A nanobody against a CHRD domain-containing protein, one residue at a time

The target is a CHRD domain-containing protein from Pseudomonadota, and the sequence used here may be only one domain of it: MRMRTLFSMLALTVAAPAAAQTAAPMNPGQAIEAVAASKTGAVEGVFEFVVASAGAGGFSVYLNSAANYRDPGNLTIELHSAAIAALKQKLGGYPEDLLTGKRVRVKGIARRVPVGAHFQTRIAVDSVAQIEILG

The starting binder is a nanobody, a single-domain antibody fragment, numbered here simply by counting along the chain: EVQLVESGGGLVQPGGSLRLSCAASGRTVSDYDMGWFRQAPGKGRELVASIDPSSTYIYYPDSVEGRFTISRDNAKRMVYLQMNSLRAEDTAVYYCAAFPPQGVYDTHDYWGQGTQVTVSS

Here is the predicted structure of the unmutated complex.
């Protein structure tokens, strides 16, 4: 009943630099905080969350970590046309319908972008190779 | 098509108050995020308040926090900006804007023509 928890705590305290490629995936709060701390407003890494809401609009599909995408804690995956097409093939249907409730992992760049009268943290996905559906 | 018409601007003394109104006509904007922006001469347009469809997510920049209050009445198709403790630096043309929700195919933003607010010392 002892021992193995010590290793997990150490990995979480090094949320620093380029190590994001080999570290545990960032959750929405970590991603937003890292982007806010970034000098460029962009953070490359691996991100993971359960899709709480989704929708299609313009030429994109949006997968949100919060029920309301306006939530300051929301992280959004923005799927572009090639990724949408490939996911439709893989899933047998529309990603915005079938991915809601699923845990997804994405590799890409999180950026703070203006959205109407506020900002949102977004990860652009141009290729299905960037996204993995975990269940 | 949506038209937004601002009213309630005018000349006011420092420390005074003013209430702006924005009337929406045409297609309903009850699902839209609404905002008030301002533009002083020689400056860029800046956001001063925003409000979501349910009045749950409301934002103010530091420059107006505690002095300005945005509200909306979807049934009357109105958006309001109550401006208190006005200062000379609040002098600007104020614009009402409507932004469609994320995840809809119509991504067109709508803007009013603006109403002048002048705070004279």
């Amino acid at each position: 009943m002892r021992m193995r928890t010590l290793f997990s705590m150490l990995a979480l305290t090094v949320a620093a630099p380029a190590a994001a490629q080999t570290a545990a995936p960032m959750n929405p709060g970590q991603a937003i905080e890292a982007v806010a701390a970034s000098k460029t407003g962009a953070v490359e890494g691996v991100f993971e969350f359960v899709v709480a809401s989704a929708g299609a609009g313009g030429f994109s599909v949006y997968l949100n970590s919060a029920a309301n995408y306006r939530d300051p804690g929301n992280l959004t995956i923005e799927l572009h046309s090639a990724a949408i097409a490939a996911l439709k093939q893989k899933l047998g249907g529309y990603p915005e319908d079938l991915l809601t409730g699923k845990r997804v992992r994405v590799k890409g760049i999180a950026r703070r972008v203006p959205v109407g009268a506020h900002f949102q943290t977004r990860i652009a996905v141009d290729s299905v190779a960037q996204i993995e559906i975990l269940g | 098509e949506v038209q937004l018409v601002e009213s309630g601007g005018g000349l006011v003394q420092p420390g005074g108050s003013l209430r702006l109104s924005c009337a929406a006509s045409g297609r309903t904007v009850s699902d839209y995020d609404m905002g008030w922006f301002r533009q002083a001469p020689g400056k860029g347009r800046e956001l001063v308040a925003s409000i979501d469809p349910s009045s749950t997510y409301i934002y103010y920049p530091d420059s107006v926090e505690g002095r300005f209050t945005i509200s909306r009445d979807n049934a009357k198709r109105m958006v309001y900006l109550q401006m208190n403790s006005l200062r000379a630096e609040d002098t600007a043309v104020y614009y009402c804007a409507a932004f469609p929700p994320q995840g809809v195919y119509d991504t067109h933003d709508y803007w009013g023509q603006g109403t002048q607010v002048t705070v004279s010392s």

Everything below, structures and outcomes alike, was computed by models; none of it was measured in a laboratory.

The first step changed the binder's third loop, CDR3, with Pro101Ile. With this change, predicted binding came out far weaker than for the starting design, so Pro101 stayed. In the starting complex, Pro101 only grazed the target's Tyr69 and Arg70. With isoleucine there, the model no longer settled on a placement it could trust, so there are no new contacts to read. One plausible reason is that proline's ring stiffens the backbone, and isoleucine gives that up, which could matter more than the few contacts the side chain makes.

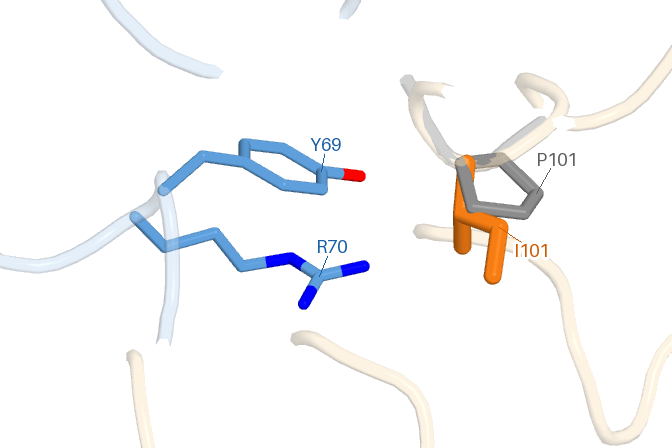
Binder change Pro101Ile, old side chain in gray and new one in orange, with the target's Tyr69 and Arg70 in blue. Here and below, any dashes link polar atoms that lie close in one sampled model; the description keeps to bonds found in a majority of the models.

The second step made two changes in CDR2, Ser50Asp and Pro53Gly. Introduce them together and what you got was a predicted improvement in binding, so both were carried into the working design, the best so far and the reference for the next step. Ser50 had rested against the target's Ala117; Asp50 instead packed against His118 and formed a hydrogen bond with it. Pro53 had lain against Arg70, while Gly53 made no lasting contact. Nearby, the binder's Tyr59 came to rest on His118, and Tyr57 let go of Pro72. An acidic side chain is a reasonable partner for histidine, which may have helped, but the two changes came as a pair and the credit can't be divided.

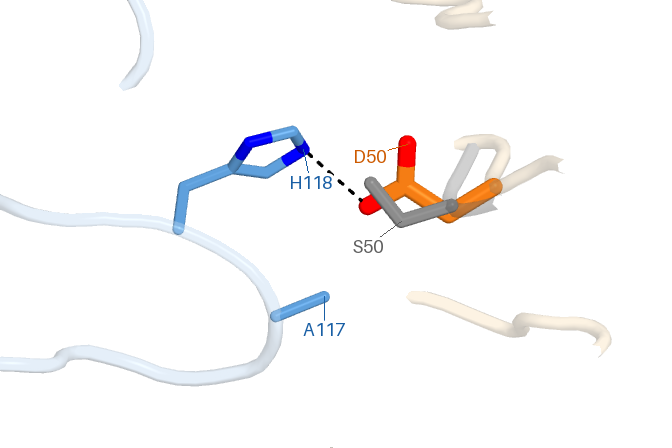
Binder change Ser50Asp, with the target's Ala117 and His118.

Next came Phe99His, in CDR3. It seems that this change, when placed in the working design, was highly unfavorable to predicted binding, and Phe99 was kept. Phe99 sat against Gly116 and Ala117 of the target, a small and mostly nonpolar patch. With histidine in its place, the model offered no placement worth trusting. Histidine keeps an aromatic ring but is smaller and more polar than phenylalanine, so it was probably a poorer match for that patch.

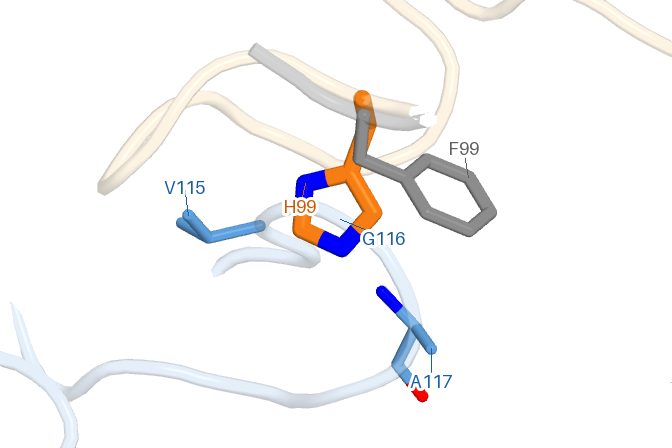
Binder change Phe99His, the variant laid onto the earlier design's pose, with the target's Val115, Gly116 and Ala117.

The fourth step paired Asp33Glu in CDR1 with Tyr57Phe in CDR2. Following these changes, the complex with the target was predicted to be far less stable, and neither was kept. Asp33 had formed a salt bridge with the target's Arg70. Glu33 held on to it, and its longer side chain also reached Gly116 and Ala117, with a hydrogen bond to the backbone of Ala117. Phe57 still packed on Asn68 and picked up Asp71, but it lost Tyr57's packing on Arg70. Asp50 also moved against Ala117. On paper the contacts look at least as plentiful as before, so they don't explain the size of the drop, nor do they show which change was to blame.

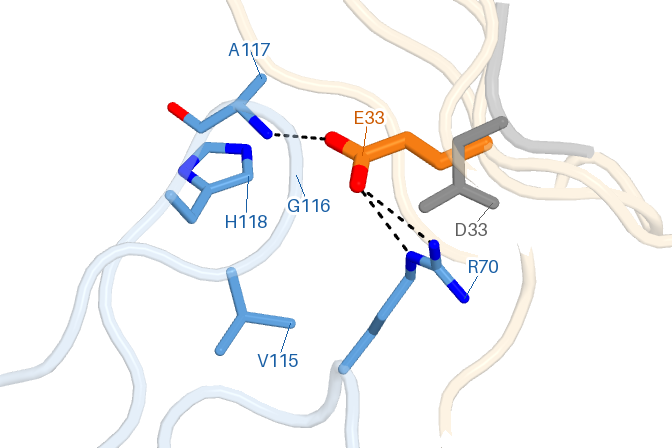
Binder change Asp33Glu, with the target's Arg70, Val115, Gly116, Ala117 and His118.

The fifth step returned to position 50 in CDR2 with Asp50Gly. Asp50Gly vs. the working design: stronger, by prediction, and glycine was carried forward. This meant giving up aspartate's hydrogen bond and packing with the target's His118, since Gly50 does no more than brush Ala117 and His118. In exchange, the binder's Tyr59 now packed on Phe119, one aromatic ring against another. A likely reading is that a bare position 50 leaves room for the surfaces around it to fit together, and that this outweighs one polar contact.

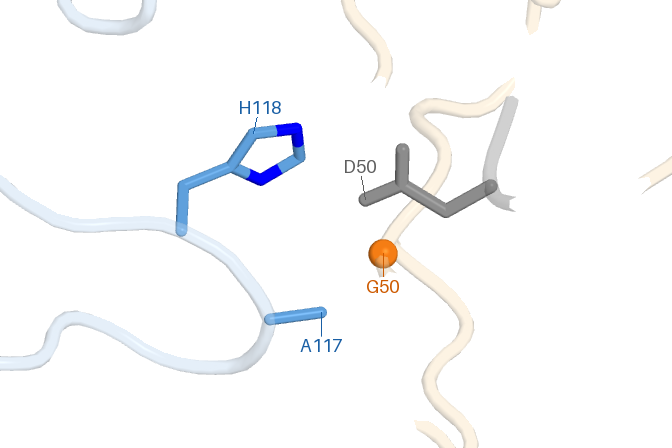
Binder change Asp50Gly, with the target's Ala117 and His118.

Step six combined Gly50Ser in CDR2 with Phe99Ala in CDR3. All told, the double variant was predicted to bind the target far more weakly, and the working design stood. Before the change, Gly50 lightly touched Ala117 and His118, while Phe99 packed on Gly116 and Ala117. Afterward the model found no dependable arrangement, so neither new side chain has contacts to describe. Alanine removes nearly all of phenylalanine's nonpolar surface, which probably hurt, but serine was introduced at the same time and this step can't separate them.

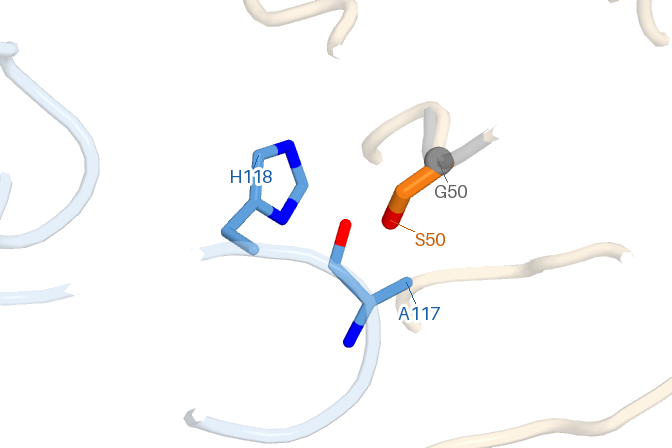
Binder change Gly50Ser, the variant laid onto the earlier design's pose, with the target's Ala117 and His118.

Two more CDR3 positions were changed in step seven, Gly103Tyr and Tyr105Leu. With both in place, predicted binding came out weaker than for the working design, and they were dropped. Gly103 had shared a backbone-to-backbone hydrogen bond with the target's Ala56. That bond was gone with Tyr103, which instead packed on Ala54, Gly55, Tyr62 and Tyr69 and hydrogen-bonded to Asn64. Its neighbor Gln102 lost its own hydrogen bonds to Asn64 and Arg122. Tyr59 gained one to Arg112, while Leu105 lost the light touch Tyr105 had on Ala56 and Gly58. The bulky new ring may have crowded Gln102 out of part of its polar network, though the pair was never split.

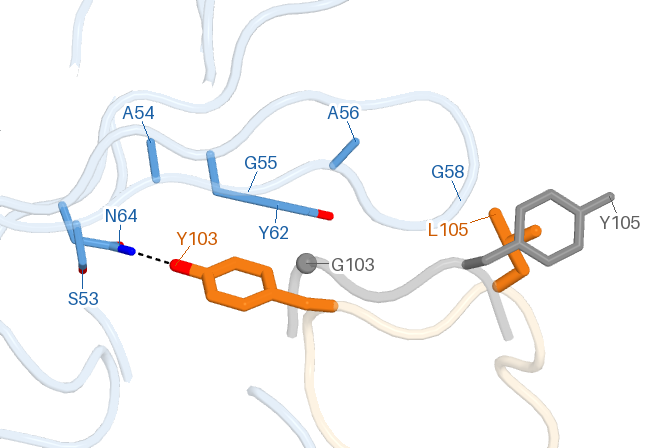
Binder changes Gly103Tyr and Tyr105Leu, with the target's Ser53, Ala54, Gly55, Ala56, Gly58, Tyr62 and Asn64.

Step eight was a small change in the same loop, Val104Leu. Introduce it and what you got was a large predicted decline in binding, so Val104 remained. Valine had lightly touched the target's Ala56, Gly57 and Gly58; leucine, only slightly larger, kept no steady contact with any of them. The effect also spread to the residues nearby: Gln102 lost its hydrogen bonds to Gln120 and Arg122, while the framework residue Leu47 gained packing on His118. The extra bulk probably disturbed how this stretch of loop sits, at Gln102's expense.

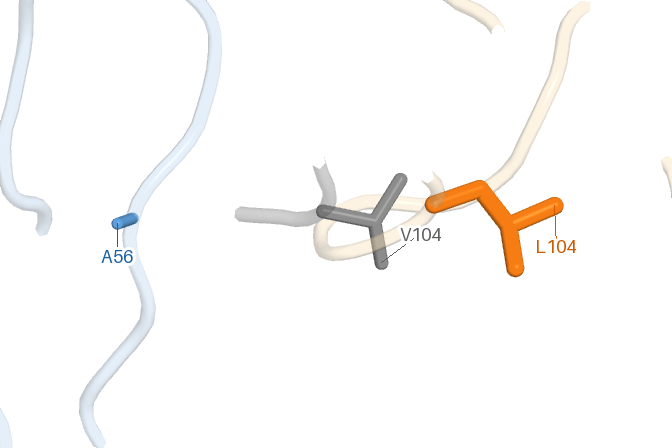
Binder change Val104Leu, with the target's Ala56.

Position 99 in CDR3 was revisited with Phe99Leu. It seems that this change, when placed in the working design, was strongly unfavorable to predicted binding, and phenylalanine stayed. Phe99 again started out packed on the target's Gly116 and Ala117, and with leucine the model lost any clear view of how the two proteins meet. Leucine is as greasy as one could ask but smaller and without a ring. Histidine had a ring but was more polar. Taken together, the two suggest that this spot wants a side chain that is both large and nonpolar, and probably aromatic.

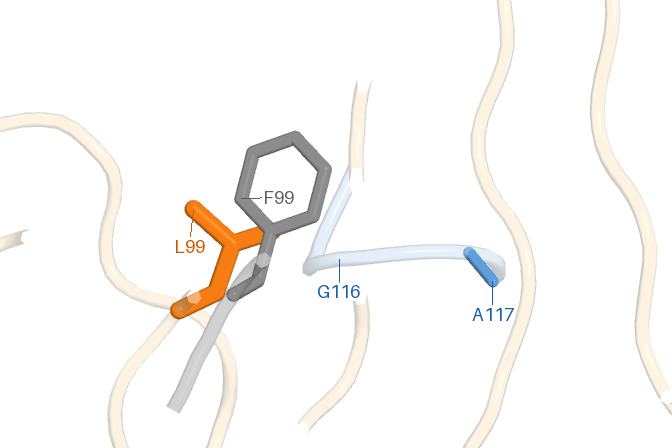
Binder change Phe99Leu, with the target's Gly116 and Ala117.

Step ten changed two neighbors in CDR1, Asp33Glu and Met34Ile. Following them, the complex with the target was predicted to be much less stable, and both were set aside. Here Glu33 lost the salt bridge that Asp33 makes with Arg70. It packed on Ala117 and His118 instead, with hydrogen bonds to His118 and to the backbone of Ala117. Met34 had only skimmed Ala117, and Ile34 did the same. Tyr57 added packing on Pro72. Trading a charge pair for ordinary hydrogen bonds may be part of the loss, although the isoleucine can't be ruled out.

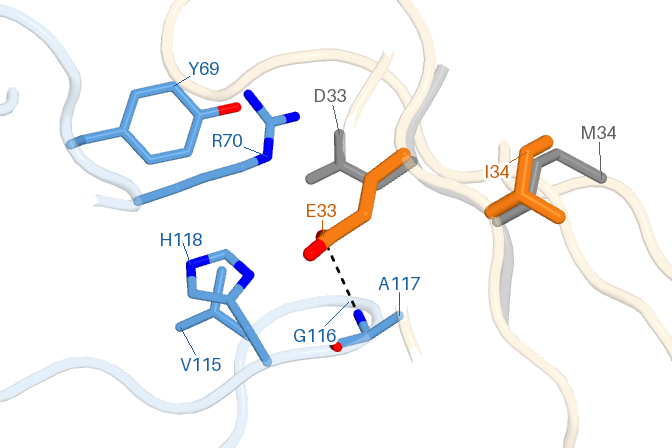
Binder changes Asp33Glu and Met34Ile, with the target's Tyr69, Arg70, Val115, Gly116, Ala117 and His118.

Step eleven put large side chains into CDR2, with Gly50Arg and Ile58Tyr. Gly50Arg with Ile58Tyr vs. the working design: far weaker, by prediction, so neither was adopted. Gly50 and Ile58 both sat close to the target without pressing on it, glycine near Ala117 and His118, isoleucine near His118. Once they were replaced, the modelled complex no longer held to any one reliable arrangement. The simplest guess is that there was too little space for so much added bulk, but which of the two did more harm is unknown.

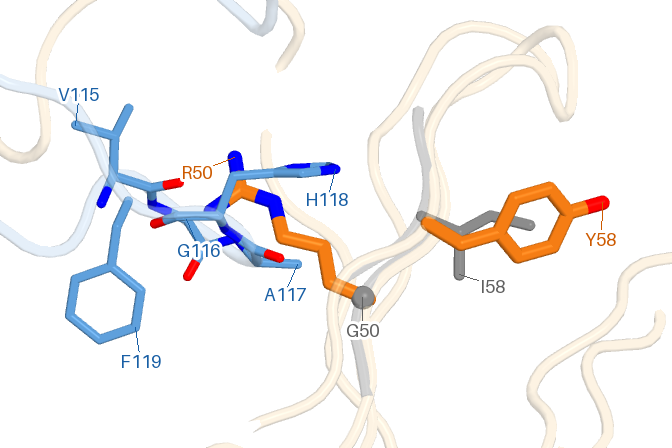
Binder changes Gly50Arg and Ile58Tyr, the variant laid onto the earlier design's pose, with the target's Val115, Gly116, Ala117, His118 and Phe119.

Step twelve joined Tyr59Ile in CDR2 to Gly103Asn in CDR3. All told, this variant was predicted to bind the target far more weakly, and the working design went on unchanged. Ile59 still packed on Phe119 and added His118, but without an aromatic ring. Asn103 packed on Gly55 and no longer had glycine's backbone hydrogen bond with Ala56, and Gln102 lost its hydrogen bond to Asn64. The disturbed polar contacts around 102 and 103 are a reasonable suspect, with the lost ring at 59 as another.

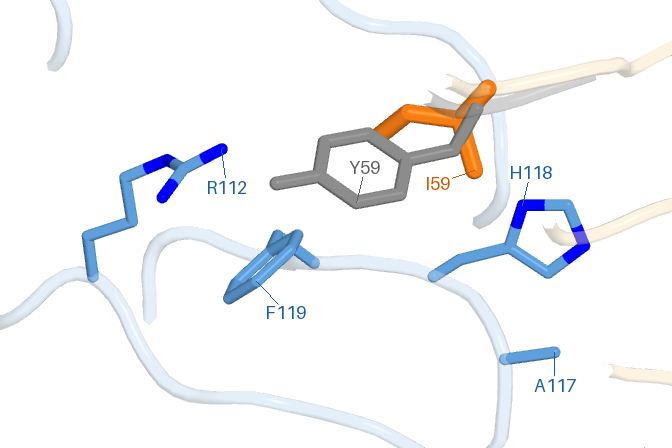
Binder change Tyr59Ile, with the target's Arg112, Ala117, His118 and Phe119.

The thirteenth step paired Ile51Val in CDR2 with Pro101Arg in CDR3. With these changes, predicted binding came out weaker than for the working design, and they were not kept. The contacts are no help here. Val51 grazed Ala117 and His118 just as Ile51 had, and Arg101 grazed Tyr69 and Arg70 just as Pro101 had. One possible cause is that arginine brings a positive charge close to the target's own Arg70, and like charges repel.

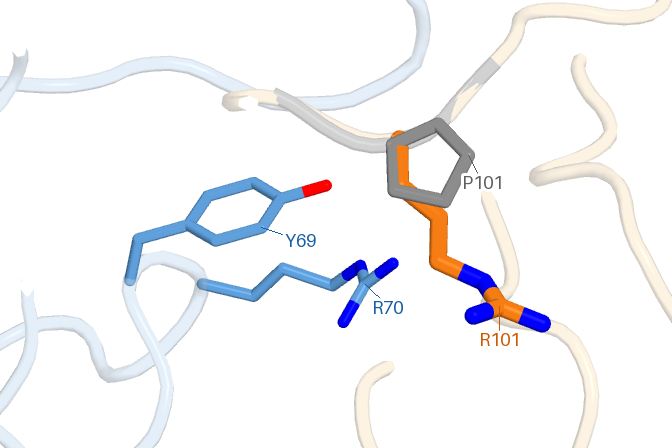
Binder change Pro101Arg, with the target's Tyr69 and Arg70.

Step fourteen replaced two CDR2 tyrosines, with Tyr57Ser and Tyr59His. Introduce the pair and what you got was a steep predicted decline in binding, so both tyrosines stayed. Tyr57 had packed on Asn68, Arg70 and Asp71, and its backbone had hydrogen-bonded to His118. Ser57 kept only the packing on Arg70. His59 left Phe119 for Arg70 and His118, with a hydrogen bond to the backbone of Arg70, and Leu47 gained packing on His118. The loss of broad aromatic surface is the likeliest explanation, shared between the two positions in unknown proportion.

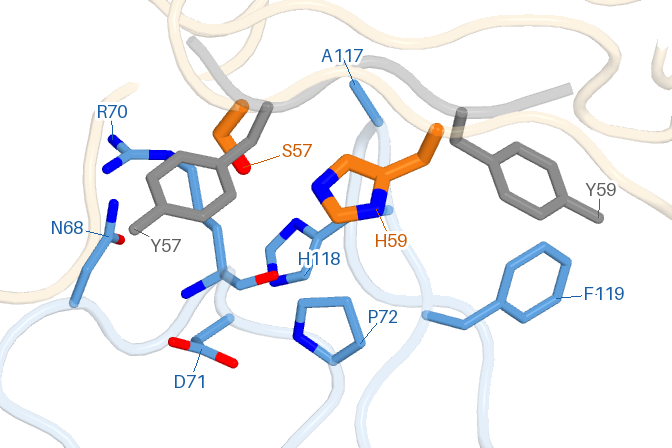
Binder changes Tyr57Ser and Tyr59His, with the target's Asn68, Arg70, Asp71, Pro72, Ala117, His118 and Phe119.

Step fifteen tested Gly50Ser in CDR2 by itself. It seems that this change, when placed in the working design, was very unfavorable to predicted binding, and glycine remained. Ser50 actually gained contacts, packing on Ala117 and hydrogen-bonding to its backbone. At the same time, Tyr59 lost its packing on Phe119. That fits the idea that even a small side chain at 50 gets in the way of a better arrangement next door. It also means that serine alone could account for a large loss in the earlier pairing with Phe99Ala.

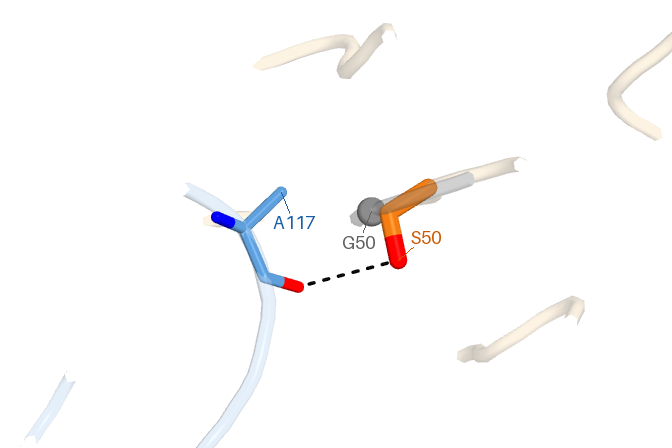
Binder change Gly50Ser, with the target's Ala117.

Step sixteen combined Tyr59Trp in CDR2 with Gln102Tyr in CDR3. Following these changes, the complex with the target was predicted to be far less stable, and both were rejected. Trp59 kept its packing on Phe119. Tyr102 still packed on Tyr62 and Tyr69 and kept the backbone hydrogen bond to Tyr69, but glutamine's hydrogen bonds to Asn64, Gln120 and Arg122 all disappeared, and the whole binder shifted on the target. Losing that polar network is the most visible cost, though tryptophan may have contributed.

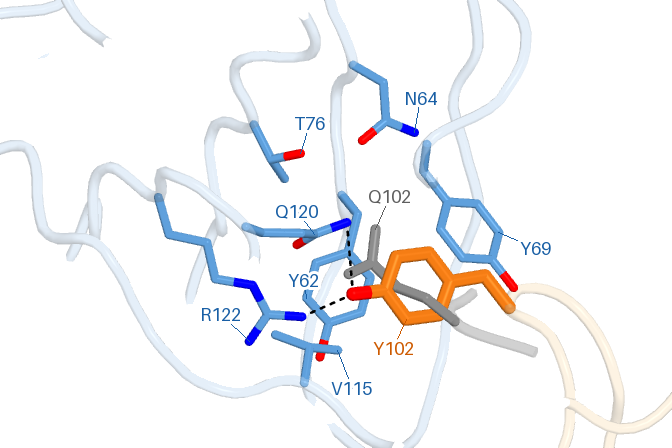
Binder change Gln102Tyr, with the target's Tyr62, Asn64, Tyr69, Thr76, Val115, Gln120 and Arg122.

Step seventeen changed position 59 in CDR2 alone, with Tyr59Lys. Tyr59Lys vs. the working design: far weaker, by prediction, and tyrosine was retained. The binder was modelled in a different place altogether, where Lys59 packed on the target's Phe59 and hydrogen-bonded to its Ser81, rather than meeting Phe119 as Tyr59 had. A flexible, charged chain is a poor substitute for an aromatic ring against phenylalanine, which may be why the original arrangement was not held.

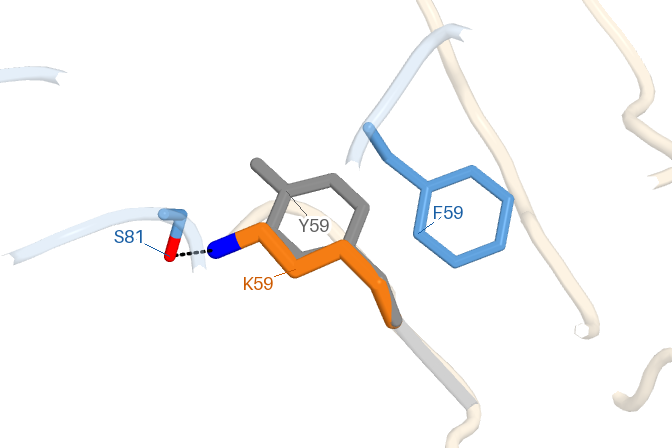
Binder change Tyr59Lys, the old binder laid onto the new pose, with the target's Phe59 and Ser81.

Step eighteen took Ile51Val in CDR2 on its own. All told, the variant was predicted to bind the target no differently, and the working design kept its isoleucine. Val51 made the same glancing contacts with Ala117 and His118 as Ile51 did. The two side chains are alike in character and differ only a little in size, so a tie is unsurprising. It also hints that Pro101Arg was behind most of the loss when these two changes were paired.

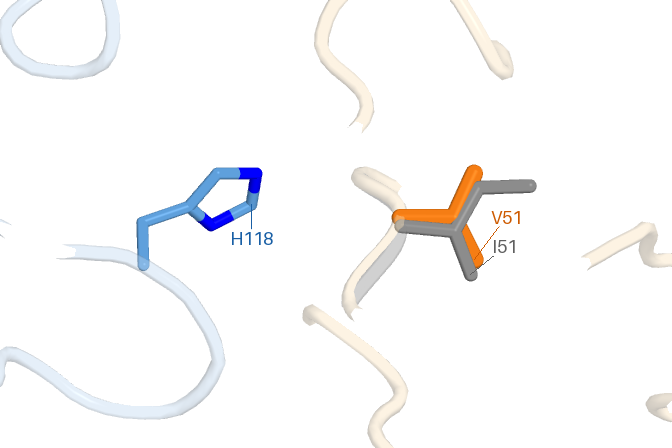
Binder change Ile51Val, with the target's His118.

That was the last step. The best design is the one reached at step five, which differs from the start by Ser50Gly and Pro53Gly and is predicted to bind far more strongly than the starting nanobody: EVQLVESGGGLVQPGGSLRLSCAASGRTVSDYDMGWFRQAPGKGRELVAGIDGSSTYIYYPDSVEGRFTISRDNAKRMVYLQMNSLRAEDTAVYYCAAFPPQGVYDTHDYWGQGTQVTVSS

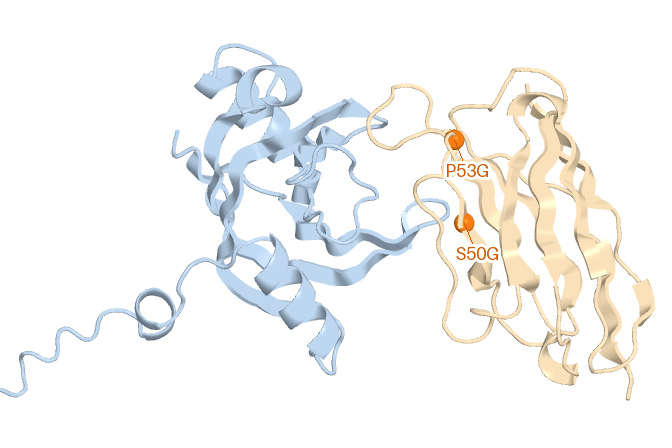
The whole final complex, target in pale blue and binder in pale orange, with the side chains that differ from the start as orange spheres.

What does this target want from a binder, as far as the predictions go? They favor a large, nonpolar aromatic at 99 against the target's Gly116 and Ala117; histidine and leucine each fell well short there. They favor glutamine at 102, whose hydrogen bonds to Asn64, Gln120 and Arg122 were reduced or lost in several of the weaker variants, though it was replaced only once, alongside another change. Around it, they favor leaving the loop alone: Pro101, Val104 and probably Gly103, which was only ever changed in company.

In CDR2, the predictions favor no side chain at all at 50. Aspartate was better than the original serine only in company with Pro53Gly, and glycine then beat both aspartate and serine in direct comparisons. Tyrosine looks right at 59, facing Phe119: lysine failed alone, while isoleucine, histidine and tryptophan failed alongside other changes. Tyr57 is probably worth keeping for its spread over Asn68, Arg70 and Asp71. Position 51 tolerates valine as well as isoleucine. Glycine at 53 is part of the best design, but its own share was never isolated.

The target's Arg70 calls for a negative charge, which Asp33 supplies; glutamate did badly both times it was tried, each time with a partner. The things to avoid, then, are bulk at 50, a positive charge at 59 and probably at 101, and smaller or more polar substitutes for Phe99. It is also worth being wary of simply counting contacts, since several variants gained some and were still predicted to bind less well.